Binder design against a bacterial microcompartment protein

The problem at this site is how to grip a surface that water already solvates well. The target, a bacterial microcompartment domain-containing protein, presents several carboxylates interspersed with a lysine, an arginine and a few small nonpolar side chains. Any charge that a binder covers needs compensation for the water it loses. All structures and binding effects here are computed rather than measured.

Target: MALSTQIISHPAPGVFEFLRQRVGAVGKKIFAEAEVPFSAVGLVQGKVLDMIAAADVAEKAADVRVFDLKGICPQHVTMIGIFGDIADVEASIAAIERAEHLR

Starting 94-residue minibinder: SAEAEVRAEERRVLVRVVRKYLPGDPEIERLVERRLAEGYSAPAILKGVLRFARANRKKYEKKYPGIFAASPRIRAELKALLRRGLARLARRNQ

Predicted structure:
Amino acid sequence: MALSTQIISHPAPGVFEFLRQRVGAVGKKIFAEAEVPFSAVGLVQGKVLDMIAAADVAEKAADVRVFDLKGICPQHVTMIGIFGDIADVEASIAAIERAEHLR
Amino acid sequence: SAEAEVRAEERRVLVRVVRKYLPGDPEIERLVERRLAEGYSAPAILKGVLRFARANRKKYEKKYPGIFAASPRIRAELKALLRRGLARLARRNQ
């Protein structure tokens, strides 16, 4: 099973707002309370079950915040957003890719 | 093993930073030990510890004045210390 991944460093304000609208009420509150703006986002898309596992891997791997991105993907597929500094987002994505490779 | 060496270094650095900035709190100590046992990385644990403290802001702002304003610097310090420690380990294993 291939996961689709993308990293966006220093997302443009419109891209950030697009993503912010999709993290839900809890996520929006966390963005508003962040003391330092996130400098990068990792995007991971795949089957819902795989994305739940990926979120767990990402959260454990680095200093990041992970949210389901609502309203983007069709049924049984979802996307998660991994928000943090570029190095931390890279570490989370690498951990997800490593875990996928070992399956 | 190389993985065990990395985990030991993460533990060492994390404990050092927590003792420096968040000393003497049994709830924080228990959280740190639990997350280490659960396989969290040191940066992930410190993020979680500071988030736990923020959820209990009245207690922890009083106990550690200025801790939340210092949070980005503390997290950066942990990552810098860990980067140096892991680089040393990588050189020894060449």

Initially, the binder's Ser41 hydrogen-bonds to the backbone of target Lys60 and Ala61, while binder helices 3 and 5 converge on target Asp63. Each mutant is built from, and compared with, the best design so far, called the reference.

1. S71R replaces a helix 5 serine that grazes target Glu35. The bottom line is poorer predicted binding. Arg71 forms a salt bridge with Glu35, but binder Ala44 and Pro72 lose their packing against target Ala62 and Val36, which may outweigh the gain.

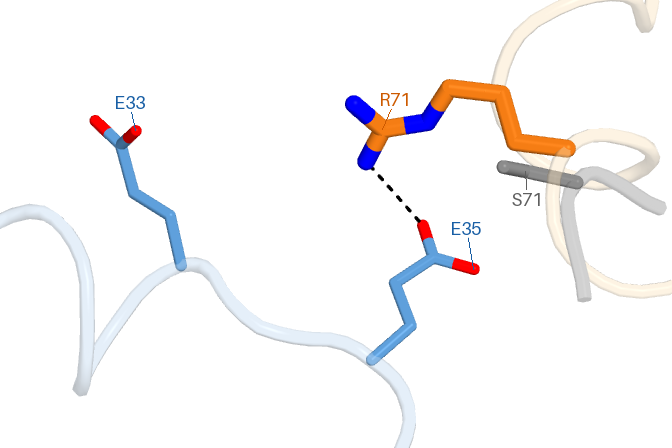
S71R beside target Glu33 and Glu35, with the old side chain gray, the new one orange and target residues blue. Each close-up shows one of several predicted models, with close polar atoms joined by dashes; some don't hold up in repeat predictions, and the text doesn't count them.

2. E38D, R51Q and K79E come together. Binder Glu38 brushes target Lys60, Arg51 lies near the like charge of target Arg65, and Lys79 bridges target Asp63, Asp85 and Asp88. With these swaps, the binder is predicted to bind far less tightly. No reliable pose emerges. A glutamate facing that acidic cluster is a plausible cause, though it is not tested alone.

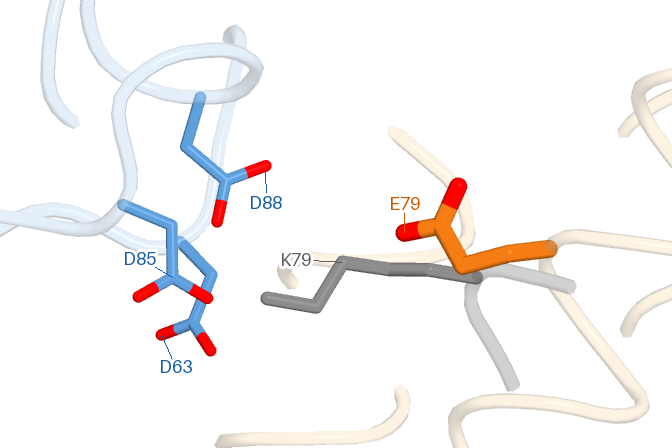
K79E with target Asp63, Asp85 and Asp88.

3. Y21K changes a helix 1 tyrosine with no persistent target contact. This mutant is computed to bind more strongly than the reference, and replaces it. Lys21 makes no lasting contact either, so the contacts do not explain the gain.

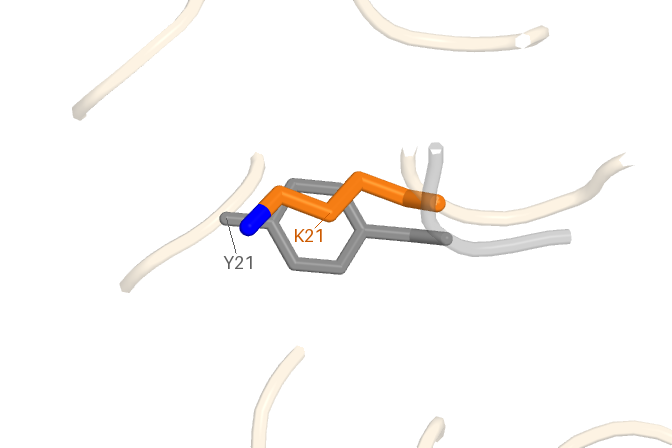
Y21K, with no target residue close enough to show.

4. I45T, K47G and S71R are combined. In helix 3, Ile45 has no stable partner, while Lys47 rests against target Asp63 and hydrogen-bonds to the backbone of target Val64. Ser71, in this reference, hydrogen-bonds to target Glu35. Predicted binding goes up, and all three swaps are carried forward. Thr45 stays unengaged, Gly47 only skims Asp63, and Arg71 pairs with Glu35. Binder Tyr40 gains target Glu59, and binder Arg51 switches from Glu59 to Asp63, although the binder's Pro72 and Lys79 lose Val36 and Asp63, respectively. Removing the side chain at 47 may let its neighbors settle in, but no single swap can take the credit.

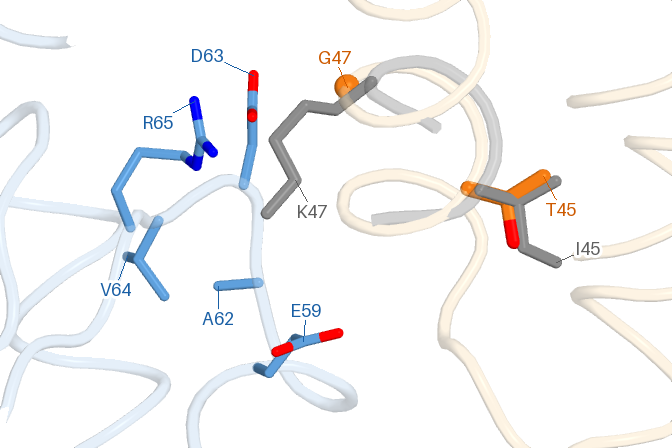
K47G and I45T with target Glu59, Ala62, Asp63, Val64 and Arg65.

5. Y40K, P43N and R75K alter the loop tyrosine lying against target Glu59 and Lys60, a proline grazing target Asp63, and an arginine paired with that aspartate. The result is poorer modelled binding. Lys40 keeps only Lys60, Asn43 remains marginal, and Lys75 reaches target Asp63, Asp85 and Asp88. The extra salt bridges perhaps fail to repay the loss of the aromatic ring.

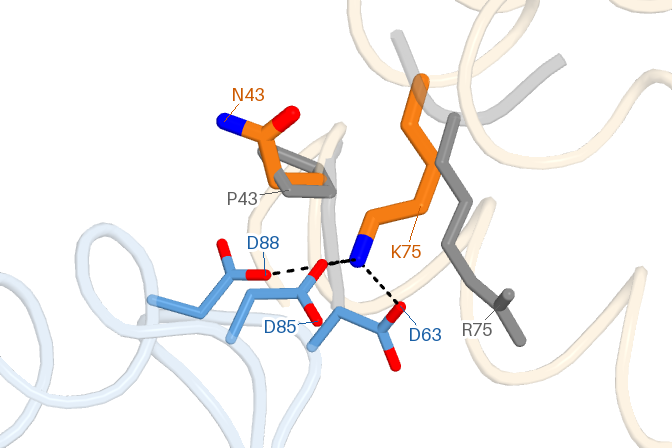
R75K and P43N with target Asp63, Asp85 and Asp88.

6. V32I and A76R change residues in helices 2 and 5 that have no regular target partner. With both, the binder is expected to bind about as tightly, and the reference stands. Neither new side chain engages the target, suggesting that added positive charge does little without a partner.

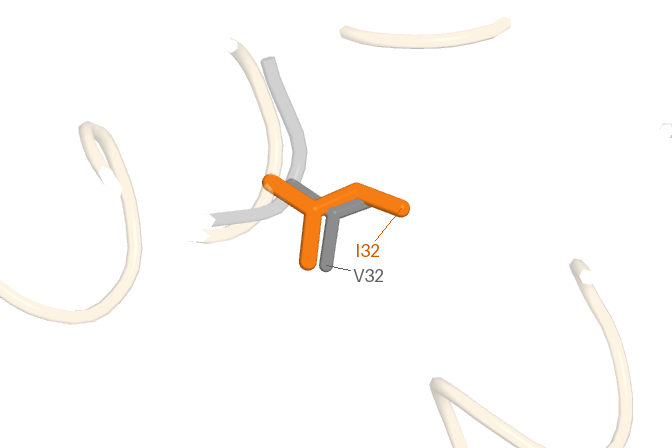
V32I, with no target residue nearby.

7. E33D and A37G shorten two side chains in binder helix 2, neither in sustained contact with the target. The mutant is predicted to bind about as strongly as the reference and is set aside. Both positions remain unengaged, which probably accounts for the indifference.

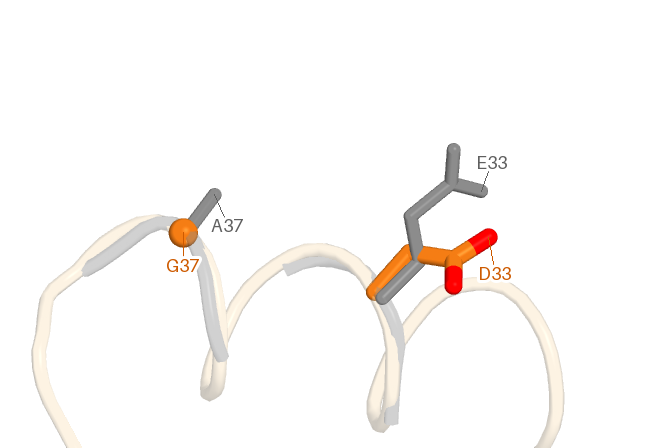
Binder swaps E33D and A37G, with no target residue in range.

8. R57E reverses a charge in helix 4, where the arginine has no lasting target contact. Computed binding stays essentially put, as does the reference. Glu57 also finds no partner, and presumably sits too far from the target's carboxylates to be repelled much.

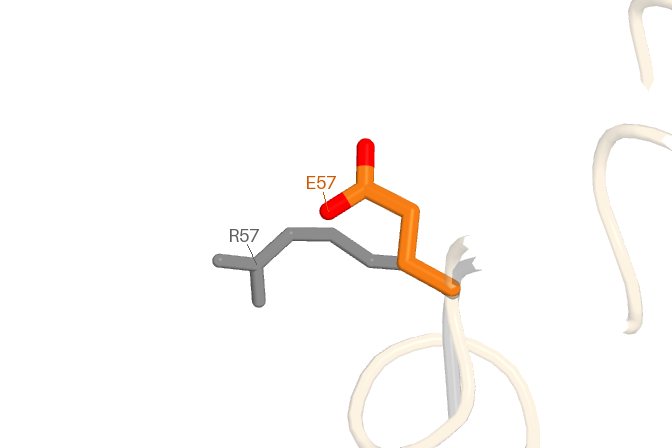
R57E, with no target residue near enough to draw.

9. R54K and K79Y replace a helix 3 arginine bridging target Glu33 and Glu35 and a helix 5 lysine paired with target Asp88. On balance, predicted binding is little affected, and neither is kept. Lys54 retains the Glu35 bridge and hydrogen-bonds to the Glu33 backbone, while Tyr79 hydrogen-bonds to Asp88. Binder Arg75 picks up target Asp85 and Asp88, possibly covering for the missing charge.

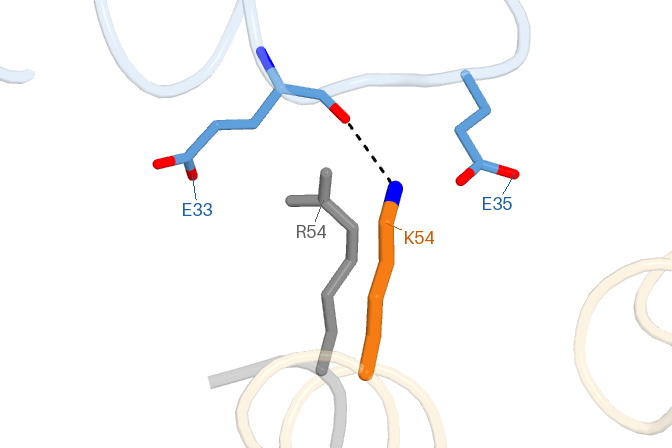
R54K with target Glu33 and Glu35.

10. R51W and R54Y put aromatic rings on helix 3, where Arg51 touches target Asp63 and Arg65, and Arg54 bridges target Glu33 and Glu35. The modelled binder holds on about as tightly, leaving the reference unchanged. Trp51 lies against target Ile30, Glu33, Ala34 and Arg65, and Tyr54 against Glu33. Broader packing seems to offset the lost salt bridges.

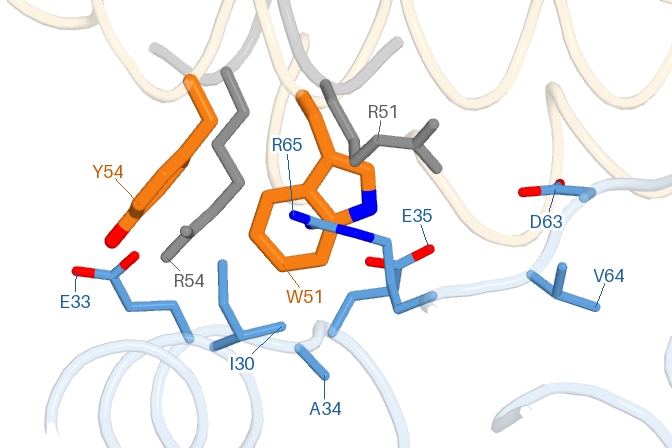
R51W and R54Y with target residues including Ile30, Glu33, Ala34 and Arg65.

11. G47R, R54K and K79T change the glycine skimming target Asp63, the arginine bridging target Glu33 and Glu35, and the lysine paired with target Asp88. This mutant is computed to bind far less strongly than the reference. Arg47 pairs with Asp63 but approaches the positive target Arg65, and Lys54 and Thr79 hold no stable contacts. Binder Arg51 loses Asp63, and Tyr40 loses target Glu59. Crowding at 47 is one likely contributor.

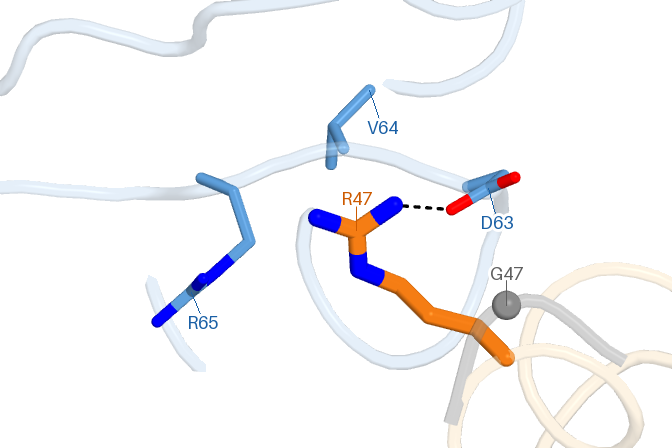
G47R with target Asp63, Val64 and Arg65.

12. G47N and P72Y replace that same glycine beside target Asp63 and a helix 5 proline that currently lacks a partner. Predicted binding goes down. Asn47 hydrogen-bonds to Asp63 and Tyr72 meets target Val36, but binder Arg51 again loses Asp63. Competition for that aspartate may be responsible, although the tyrosine's effect cannot be separated.

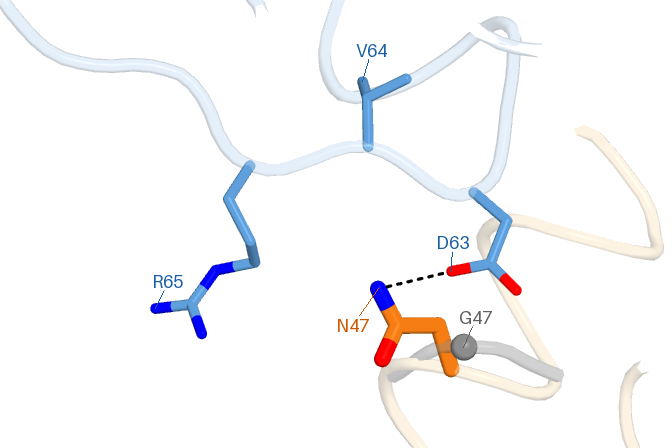
G47N with target Asp63, Val64 and Arg65.

13. Y40D and R51E replace the tyrosine against target Glu59 and Lys60 and the arginine against target Asp63 and Arg65. The bottom line is far poorer predicted binding. The binder cannot be placed with confidence. Repulsion of the new carboxylates by Glu59 and Asp63, together with lost ring packing, is a reasonable explanation.

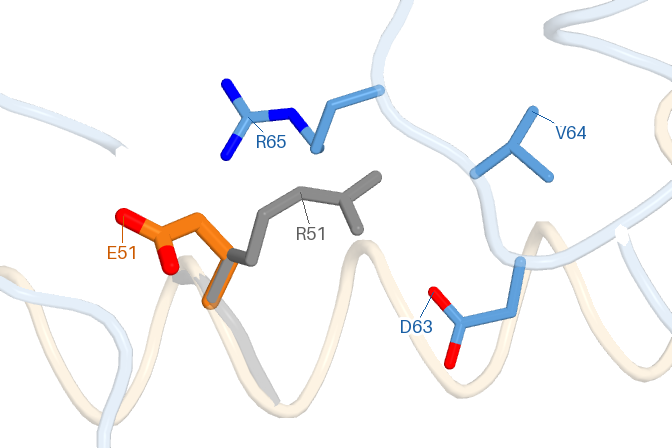
R51E, overlaid on the reference pose, with target Asp63, Val64 and Arg65.

14. Y40W and K79A exchange the ring lying on target Glu59 and Lys60 and trim the lysine paired with target Asp88. With these, the binder is expected to bind about as tightly, so the reference stays. Trp40 preserves the packing without the hydrogen bond to Glu59, suggesting that the ring matters more than the hydroxyl. Binder Arg75 again takes up target Asp85 and Asp88, which may compensate for the lysine.

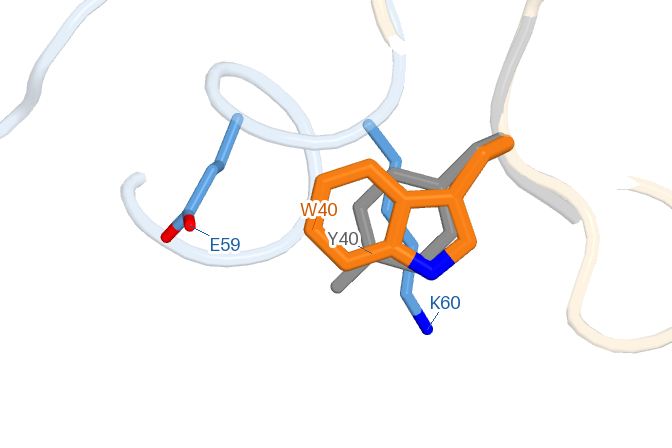
Y40W with target Glu59 and Lys60.

15. L31F and R57E alter positions in helices 2 and 4, both without persistent target contacts. The mutant is predicted to bind more strongly and becomes the reference. Neither new residue engages the target, yet binder Arg75 gains target Asp85 and Lys79 regains target Asp63. Since R57E alone made little difference, Phe31 is implicated, by itself or with Glu57, perhaps through a shift in helix packing.

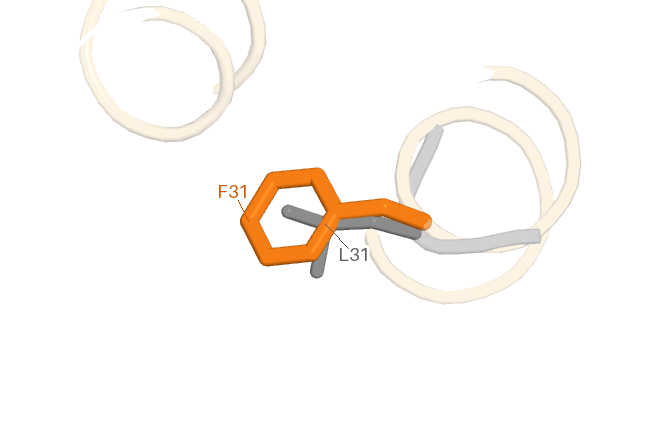
L31F, with no target residue close by.

16. G47R alone replaces the glycine that lightly touches target Asp63. Computed binding drops steeply. Arg47 again pairs with Asp63 close to target Arg65, while binder Arg51 loses Asp63 and Tyr40 loses target Glu59. This swap is sufficient for the damage, apparently because its salt bridge costs the surrounding network.

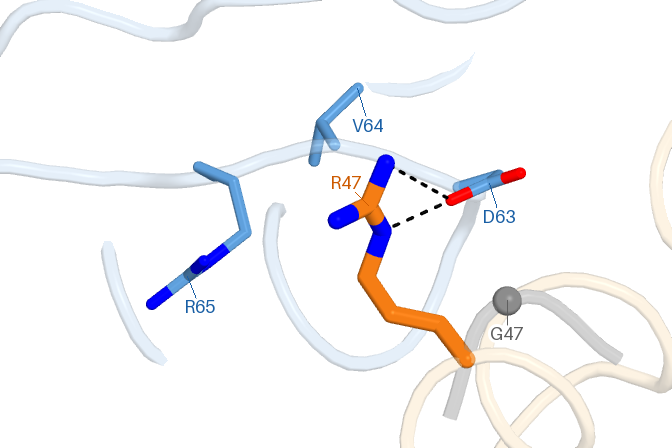
G47R beside target Asp63, Val64 and Arg65.

The best design is mutant 15, carrying Y21K, L31F, I45T, K47G, R57E and S71R. It is predicted to bind far better than the starting design, and its interface is modelled with confidence.

Final sequence: SAEAEVRAEERRVLVRVVRKKLPGDPEIERFVERRLAEGYSAPATLGGVLRFARANEKKYEKKYPGIFAARPRIRAELKALLRRGLARLARRNQ

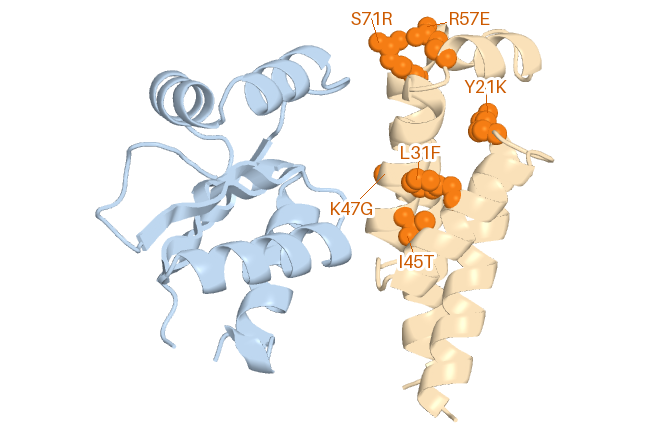
The final complex, with the target pale blue, the binder pale orange and side chains that differ from the start as orange spheres.

The predictions favor a binder anchored on the target stretch from Glu59 to Ala62, with an aromatic ring, tyrosine or tryptophan, at binder position 40. The binder's Ser41 and Ala44 supply hydrogen bonds and close packing there, though neither is varied. Glycine is favored at binder position 47, apparently leaving target Asp63 accessible to Arg51, and aromatic residues at 51 and 54 are tolerated together.

On binder helix 5, the favored arrangement sets Arg75 and Lys79 against target Asp63, Asp85 and Asp88, although a neutral residue at 79 can be tolerated when Arg75 covers the cluster. Binder Arg71 pairs with target Glu35, but is unfavorable as a lone swap in the starting design. Positions away from the interface, such as 21 and 31, also deserve attention. The predictions argue most clearly against arginine at 47. On the evidence of combined swaps, they also disfavor asparagine there, loss of the ring at 40, and carboxylates at 40, 51 or 79.